# Side-chain choices in a minibinder against an Rz-like spanin

The surface this binder covers on its target, an Rz-like spanin, is a long stretch of helix where leucines and other hydrophobic side chains lie among polar and charged ones. The binder has 94 residues and lays two helices along it.

Target sequence: MRKHPMSEMERERPGDNSGGIKLDLSVNLPTILTMASMLVAAVLYVNNRFADLSNQNTQTDTRLTNVEKRQDSTDAAFTVLRAETVSQNSALRSDLRADMRDLKQSVDTLSSQMMRK

Starting binder: PKEIRLILEQILKNVKSFLKTVAKHTKFNKKFLKKNEALVKAPGGPPPPIAIEIAATATNALKSLDEEDKGLKVAEKITEAMIKAVKAAEAAAS

Folding the sequences together gives this model.
């Protein structure tokens, strides 16, 4: 009997690896101001992307939790159904034995009655 | 002769009760197969191993119950015929 593979192990957190960004710093004041402006813009862009990513992670976590609850509910339903099937099959075997015993005793009584001379 | 007929009537009662038990468990096992099929179809994809086990168990039970039903219906017919024969013999003796 084989179990279903666990799908949740395939999820990875969003990457947080910082790239090796090399900044070329110059003693020239206009160049420094230009690089500072670009850095501020990059920081604002990253901050906006982080907010969007945080919202997506929250939504993804919610959907994953709902998928896990449905999967667990389905496994529970199969487990209940299996337990019912096994229990009822045991009851079937017991019922058949009891009915066969009753029938056999009645037939044995008939045989004894018919073999008297 | 009257005692033999009474024993045959008890046998017939026991056969009919046995047939009711067979019908009861046939209904349960058909219900189990239907529930199992519905659970397999709901998520889509291949049936899990537990569903294969449930299906095999219910199918084997249904096969056994079908054989019991056939044998018991033959026993019912034979017992009814024997009761008729004994009743005819009782009437001829009077």

All structures and binding outcomes here are computed, and none comes from an experiment. Each round makes one or more replacements in the template, meaning the best design so far, and is judged against it.

## Round 1: F32I

Binder Phe32, in the first helix, rests on target Leu81, Glu84, Thr85 and Gln88. If the binder takes on F32I, its engagement with the target is predicted to be enhanced. Ile32 touches only Thr85, but binder Phe28, Glu53 and Ile78 now reach target Glu84, Arg63 and Met35, respectively. Removing the ring may let the helices settle more closely. This variant becomes the template.

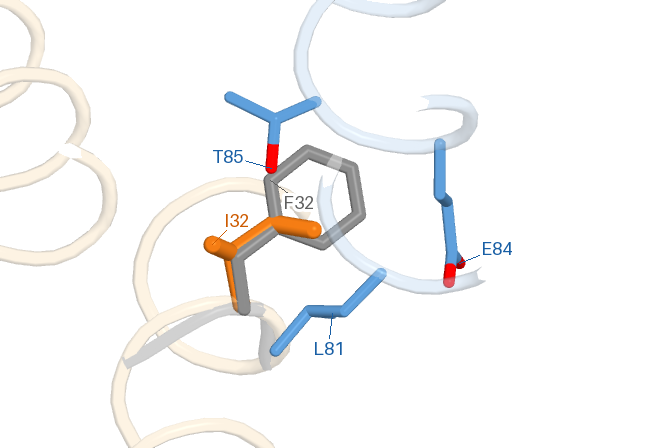
F32I near target Leu81, Glu84 and Thr85 (blue), with the old side chain (gray) overlaid on the pose of the new one (orange). Only one of the repeated predictions is pictured each time, with dashes for its possible hydrogen bonds; the text follows the consensus of the predictions, so the two can differ.

## Round 2: I11M

Binder Ile11 sits among target Leu39, Ser106, Val107 and Leu110. In this binder, I11M sharply reduces predicted binding. Met11 loses both leucines, and binder Asn14 and Val15 lose target Leu103. The site probably needs isoleucine's compact, branched shape as well as its hydrophobicity.

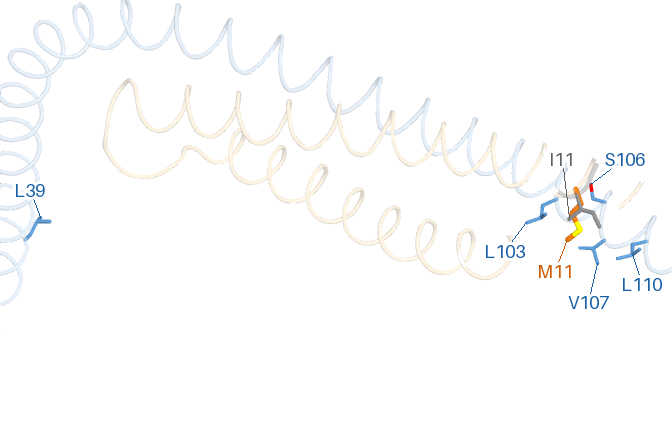
I11M among target Leu39, Leu103, Ser106, Val107 and Leu110.

## Round 3: F18W+V40A

Binder Phe18 contacts target Val46, Leu96, Asp99, Met100 and Leu103, while binder Val40 meets target Phe78. If F18W+V40A is introduced, binding is expected to weaken greatly. The variant cannot be reliably placed on the target. Tryptophan may crowd its site, or alanine may leave a gap, but their effects cannot be separated.

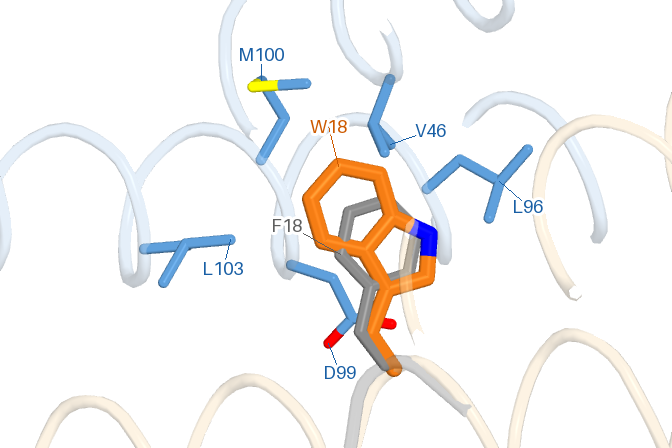
F18W with target Val46, Leu96, Asp99, Met100 and Leu103.

## Round 4: I11R+L39M

Binder Ile11 fills the site around target Val107 and Leu110, and the binder's own Leu39 lies against target Ala77, Phe78 and Leu81. With I11R+L39M, predicted engagement is severely impaired. No dependable bound arrangement emerges. Burying arginine's charge among hydrophobic groups is a plausible cause, though L39M may contribute.

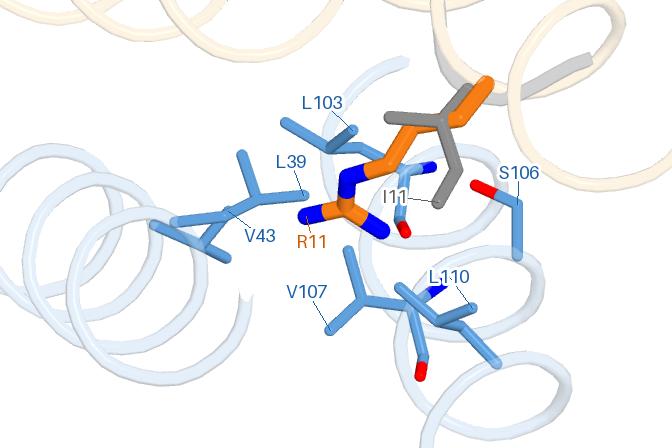
I11R overlaid on the earlier pose, near target Leu39, Val43, Val107 and Leu110.

## Round 5: P1S+S17K

Binder Pro1 makes no lasting target contact, and binder Ser17 only grazes target Asp99. In this binder, P1S+S17K greatly boosts predicted binding. Ser1 stays free, Lys17 forms a salt bridge with Asp99, and binder Thr21 gains target Leu96. The charge pair is the likelier explanation, although neither replacement is tested alone. Both enter the template.

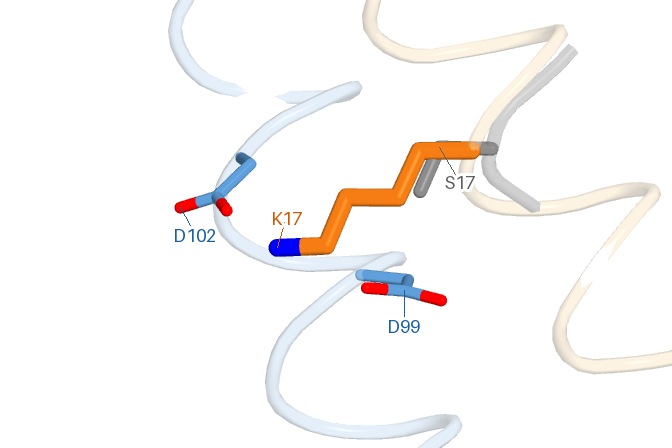
S17K beside target Asp99 and Asp102.

## Round 6: F28N

Binder Phe28 leans on target Gln88. If F28N is introduced, binding is predicted to improve. Asn28 keeps that contact and adds a hydrogen bond, while binder Leu65 meets target Leu92. A small polar side chain probably suits the glutamine better than a large ring does. The template now includes F28N.

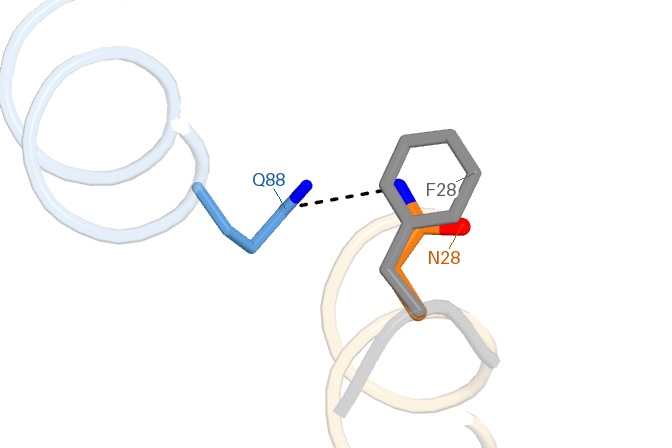
F28N beside target Gln88.

## Round 7: K17R

Binder Lys17 pairs with target Asp99. If the binder takes on K17R, its engagement is expected to be preserved. Arg17 bridges to both Asp99 and Asp102 of the target, yet lysine apparently already supplies what this acidic patch needs. The template keeps Lys17.

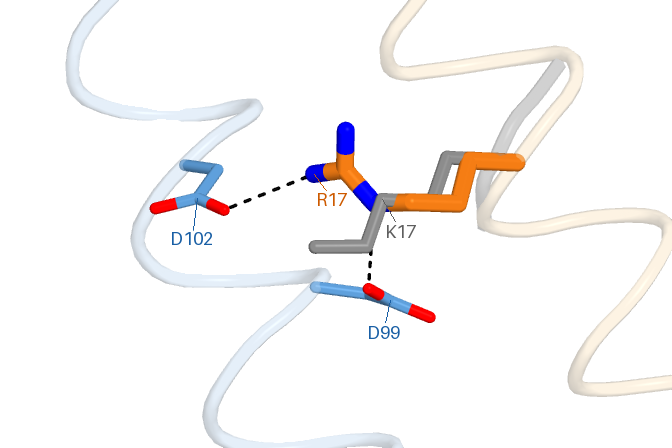
K17R with target Asp99 and Asp102.

## Round 8: I78T+A81K

In the binder's second helix, Ile78 contacts target Met35, Met38 and Leu39, and Ala81 brushes that same Met35. I78T+A81K does not appreciably alter predicted binding and is not kept. Thr78 holds the same partners and Lys81 stays peripheral, suggesting that this patch tolerates some polarity.

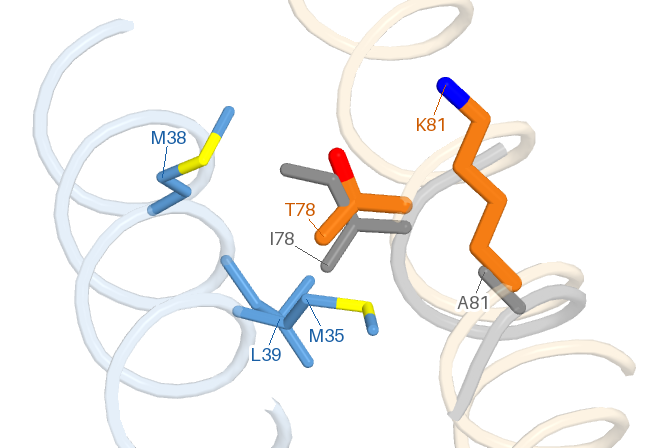
I78T+A81K near target Met35, Met38 and Leu39.

## Round 9: I7Y

Binder Ile7 lies against target Thr109, Leu110 and Gln113. If I7Y is introduced, modelled binding stays about the same. Tyr7 touches the same residues, so this end of the interface seems to accommodate a ring without rewarding it. Ile7 stays.

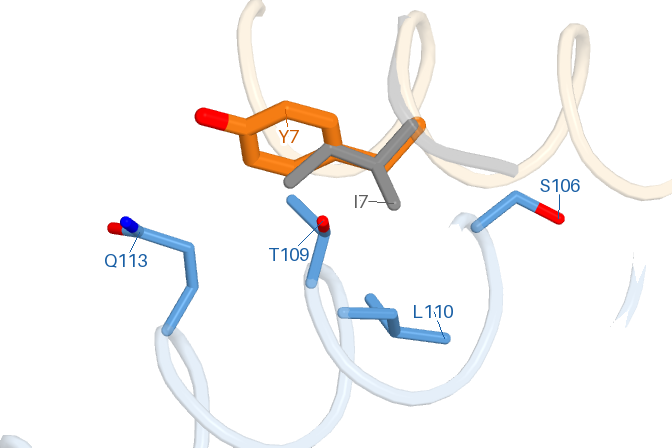
I7Y alongside target Ser106, Thr109, Leu110 and Gln113.

## Round 10: P49R

Binder Pro49, at the start of the second helix, scarcely reaches target Val67. With P49R, predicted engagement is preserved, and the template stands. Arg49 packs against Val67 but comes close to target Arg70, so repulsion may offset the added contact.

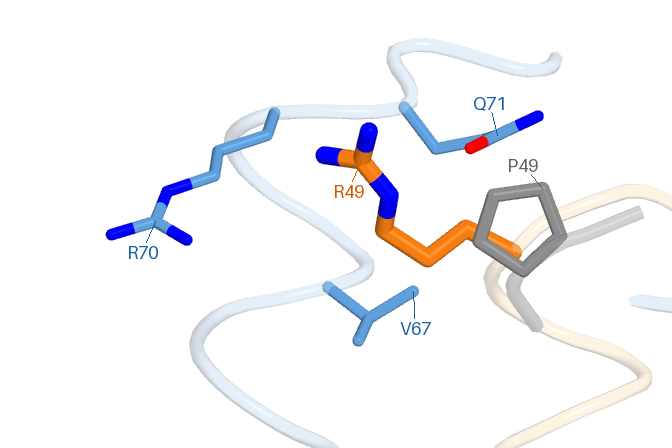
P49R near target Val67, Arg70 and Gln71.

## Round 11: Q10Y

Binder Gln10 makes glancing contact with target Ser106. In this binder, Q10Y leaves computed binding essentially unaltered. Tyr10 settles against the serine, but covering a small polar residue probably buries little hydrophobic surface. Gln10 is retained.

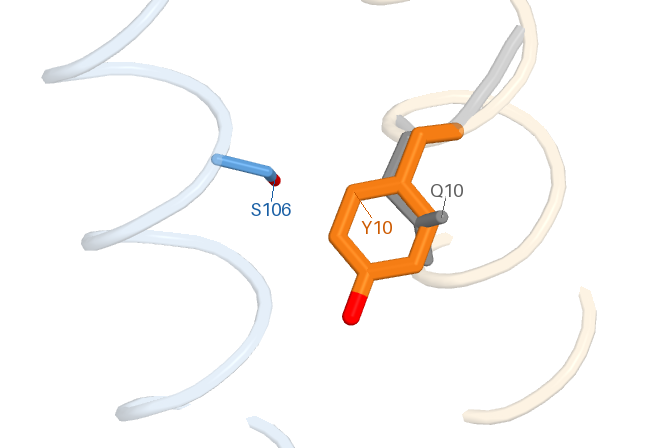
Q10Y beside target Ser106, with the old binder overlaid on the new pose.

## Round 12: E53D

Binder Glu53 forms a salt bridge with target Arg63 and touches target Val67. If E53D is introduced, binding is expected to stay about the same. The shorter Asp53 keeps Val67 but loses the bridge, which suggests that this charge pair contributes little. The template keeps Glu53.

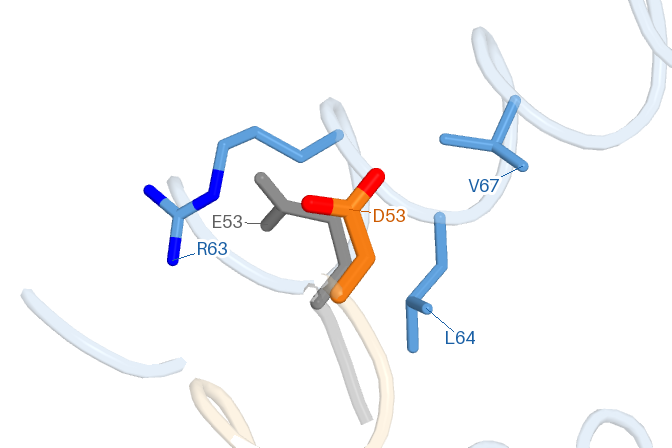
E53D with target Arg63, Leu64 and Val67.

## Round 13: N28T

Binder Asn28 touches and hydrogen-bonds to target Gln88. If the binder takes on N28T, its predicted engagement is preserved. Thr28 keeps the contact without the bond, so modest size and polarity seem to matter more than that bond. Asn28 stays.

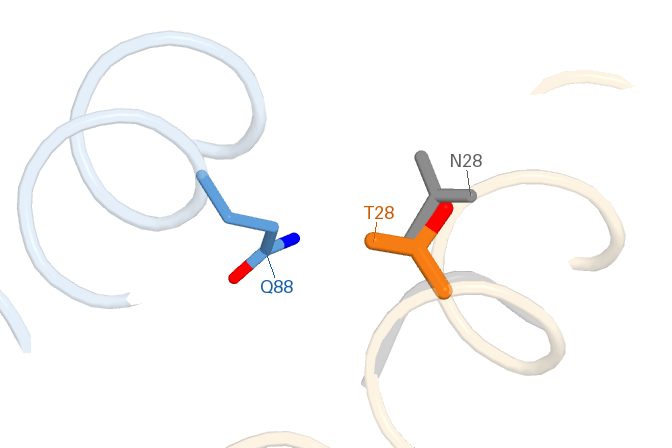
N28T next to target Gln88.

## Round 14: I11Q+A81I

Binder Ile11 contacts target Leu39, Ser106, Val107 and Leu110, while binder Ala81 skims target Met35. In this binder, I11Q+A81I reduces predicted binding. Gln11 loses Val107 and Leu110, and binder Asn14 loses target Leu103 and its hydrogen bond to Ser106. Ile81 gains Met35 as binder Ile78 gives it up. A polar amide in a hydrophobic site is the likelier cause, though it is not tested alone.

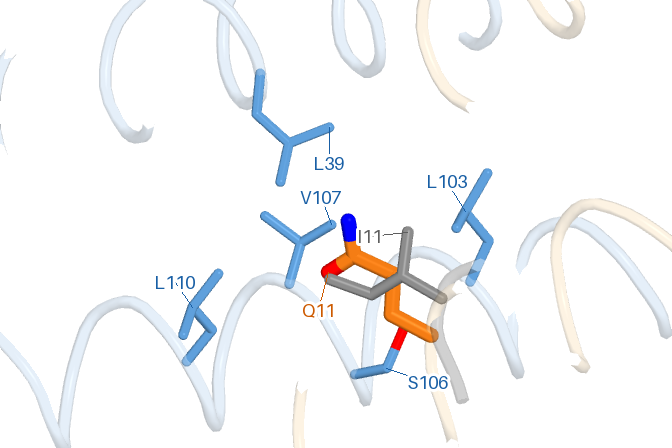
I11Q among target Leu39, Leu103, Ser106, Val107 and Leu110.

## Round 15: T79V+A81K

Binder Thr79 and Ala81 lightly touch target Leu39 and Met35, respectively. If T79V+A81K is introduced, computed binding stays about the same. Both new side chains rest more fully on those partners, but these contacts may be too peripheral to matter. Neither is carried forward.

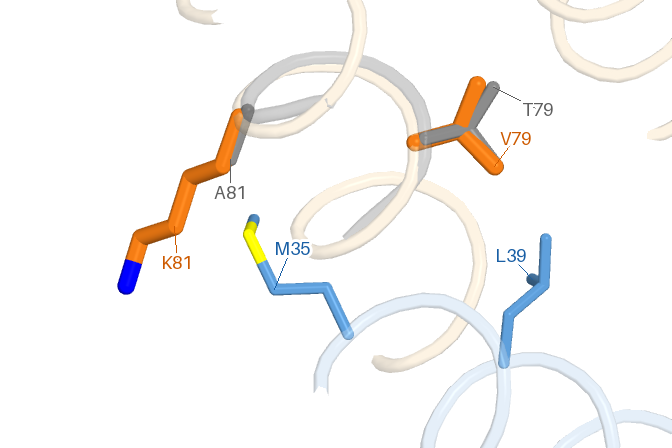
T79V+A81K near target Met35 and Leu39.

## Round 16: I50Q

Binder Ile50 contacts target Val67, Phe78 and Arg82. With I50Q, engagement is expected to be preserved. Gln50 loses Val67 but holds the others, perhaps because its methylene groups provide enough packing. The template is unchanged.

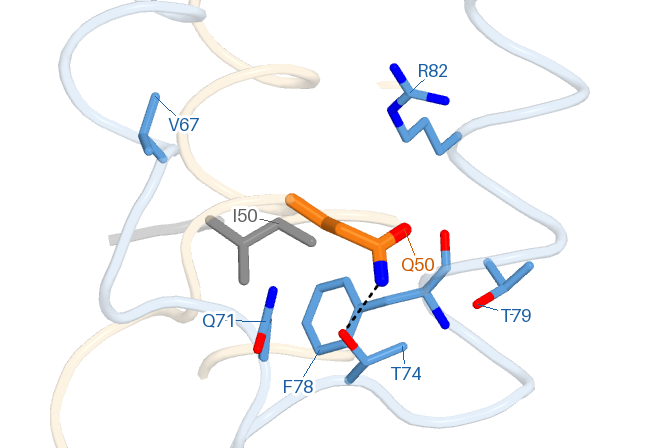
I50Q with target Val67, Phe78 and Arg82.

## Round 17: A89I

Binder Ala89, near the chain's end, hardly meets target Asn28. In this binder, A89I makes no clear difference to predicted binding. Ile89 only brushes target Ile32, probably sitting too far out for its bulk to help. Ala89 stays.

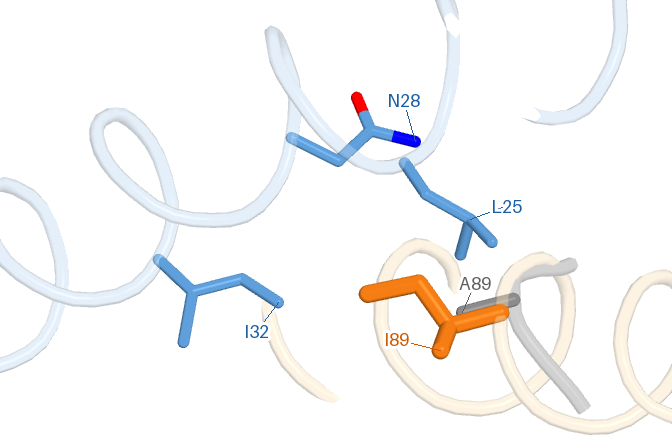
A89I near target Leu25, Asn28 and Ile32.

## Round 18: T21H

Binder Thr21 rests on target Asp95 and Leu96 and hydrogen-bonds to target Asp99. If T21H is introduced, binding is predicted to stay about the same. His21 keeps the bond and shifts its packing from Leu96 to Asp99. Binder Glu3 and Ser64 lose hydrogen bonds elsewhere, and the contacts do not explain why this costs so little. Thr21 is retained.

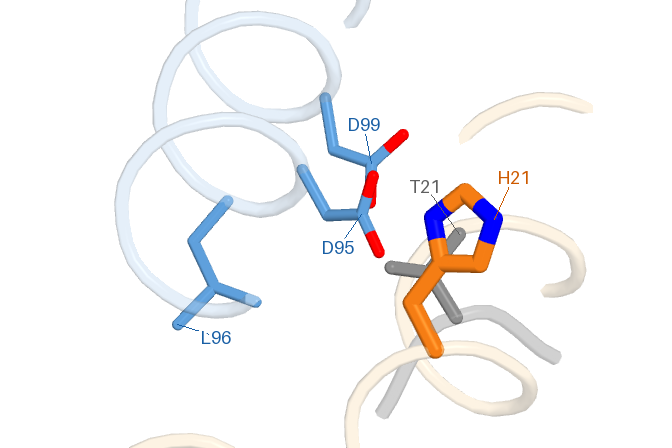
T21H beside target Asp95, Leu96 and Asp99.

## The resulting design

The best design overall is the template from round 6. It carries P1S+S17K+F28N+F32I and is predicted to bind far better than the starting binder.

Final binder: SKEIRLILEQILKNVKKFLKTVAKHTKNNKKILKKNEALVKAPGGPPPPIAIEIAATATNALKSLDEEDKGLKVAEKITEAMIKAVKAAEAAAS

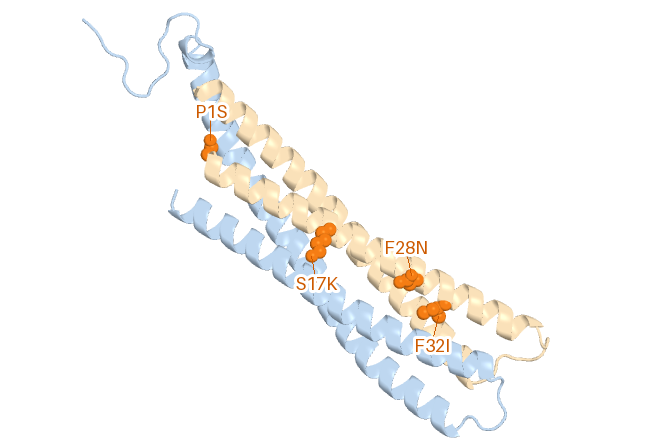
The final complex, with the target pale blue, the binder pale orange and the side chains changed by P1S+S17K+F28N+F32I as orange spheres.

## What this target wants from a binder

The predictions favor well-fitted hydrophobic side chains along the binder's first helix. Ile11, against target Leu39, Val107 and Leu110, is the clearest case. Binder Phe18, Leu39 and Val40 also look worth keeping, although the evidence for them comes only from paired replacements.

Along the same helix, they favor lysine or arginine at position 17 opposite target Asp99, asparagine or threonine at 28 beside target Gln88, and isoleucine at 32 against target Thr85. Binder positions 7, 10 and 21, and those tried in the second helix, tolerate their replacements without predicted gain, so an added contact alone is a poor reason for a change.

The predictions argue against phenylalanine at binder positions 28 and 32, against enlarging Phe18 while trimming Val40, and against flexible, polar or charged substitutes for Ile11.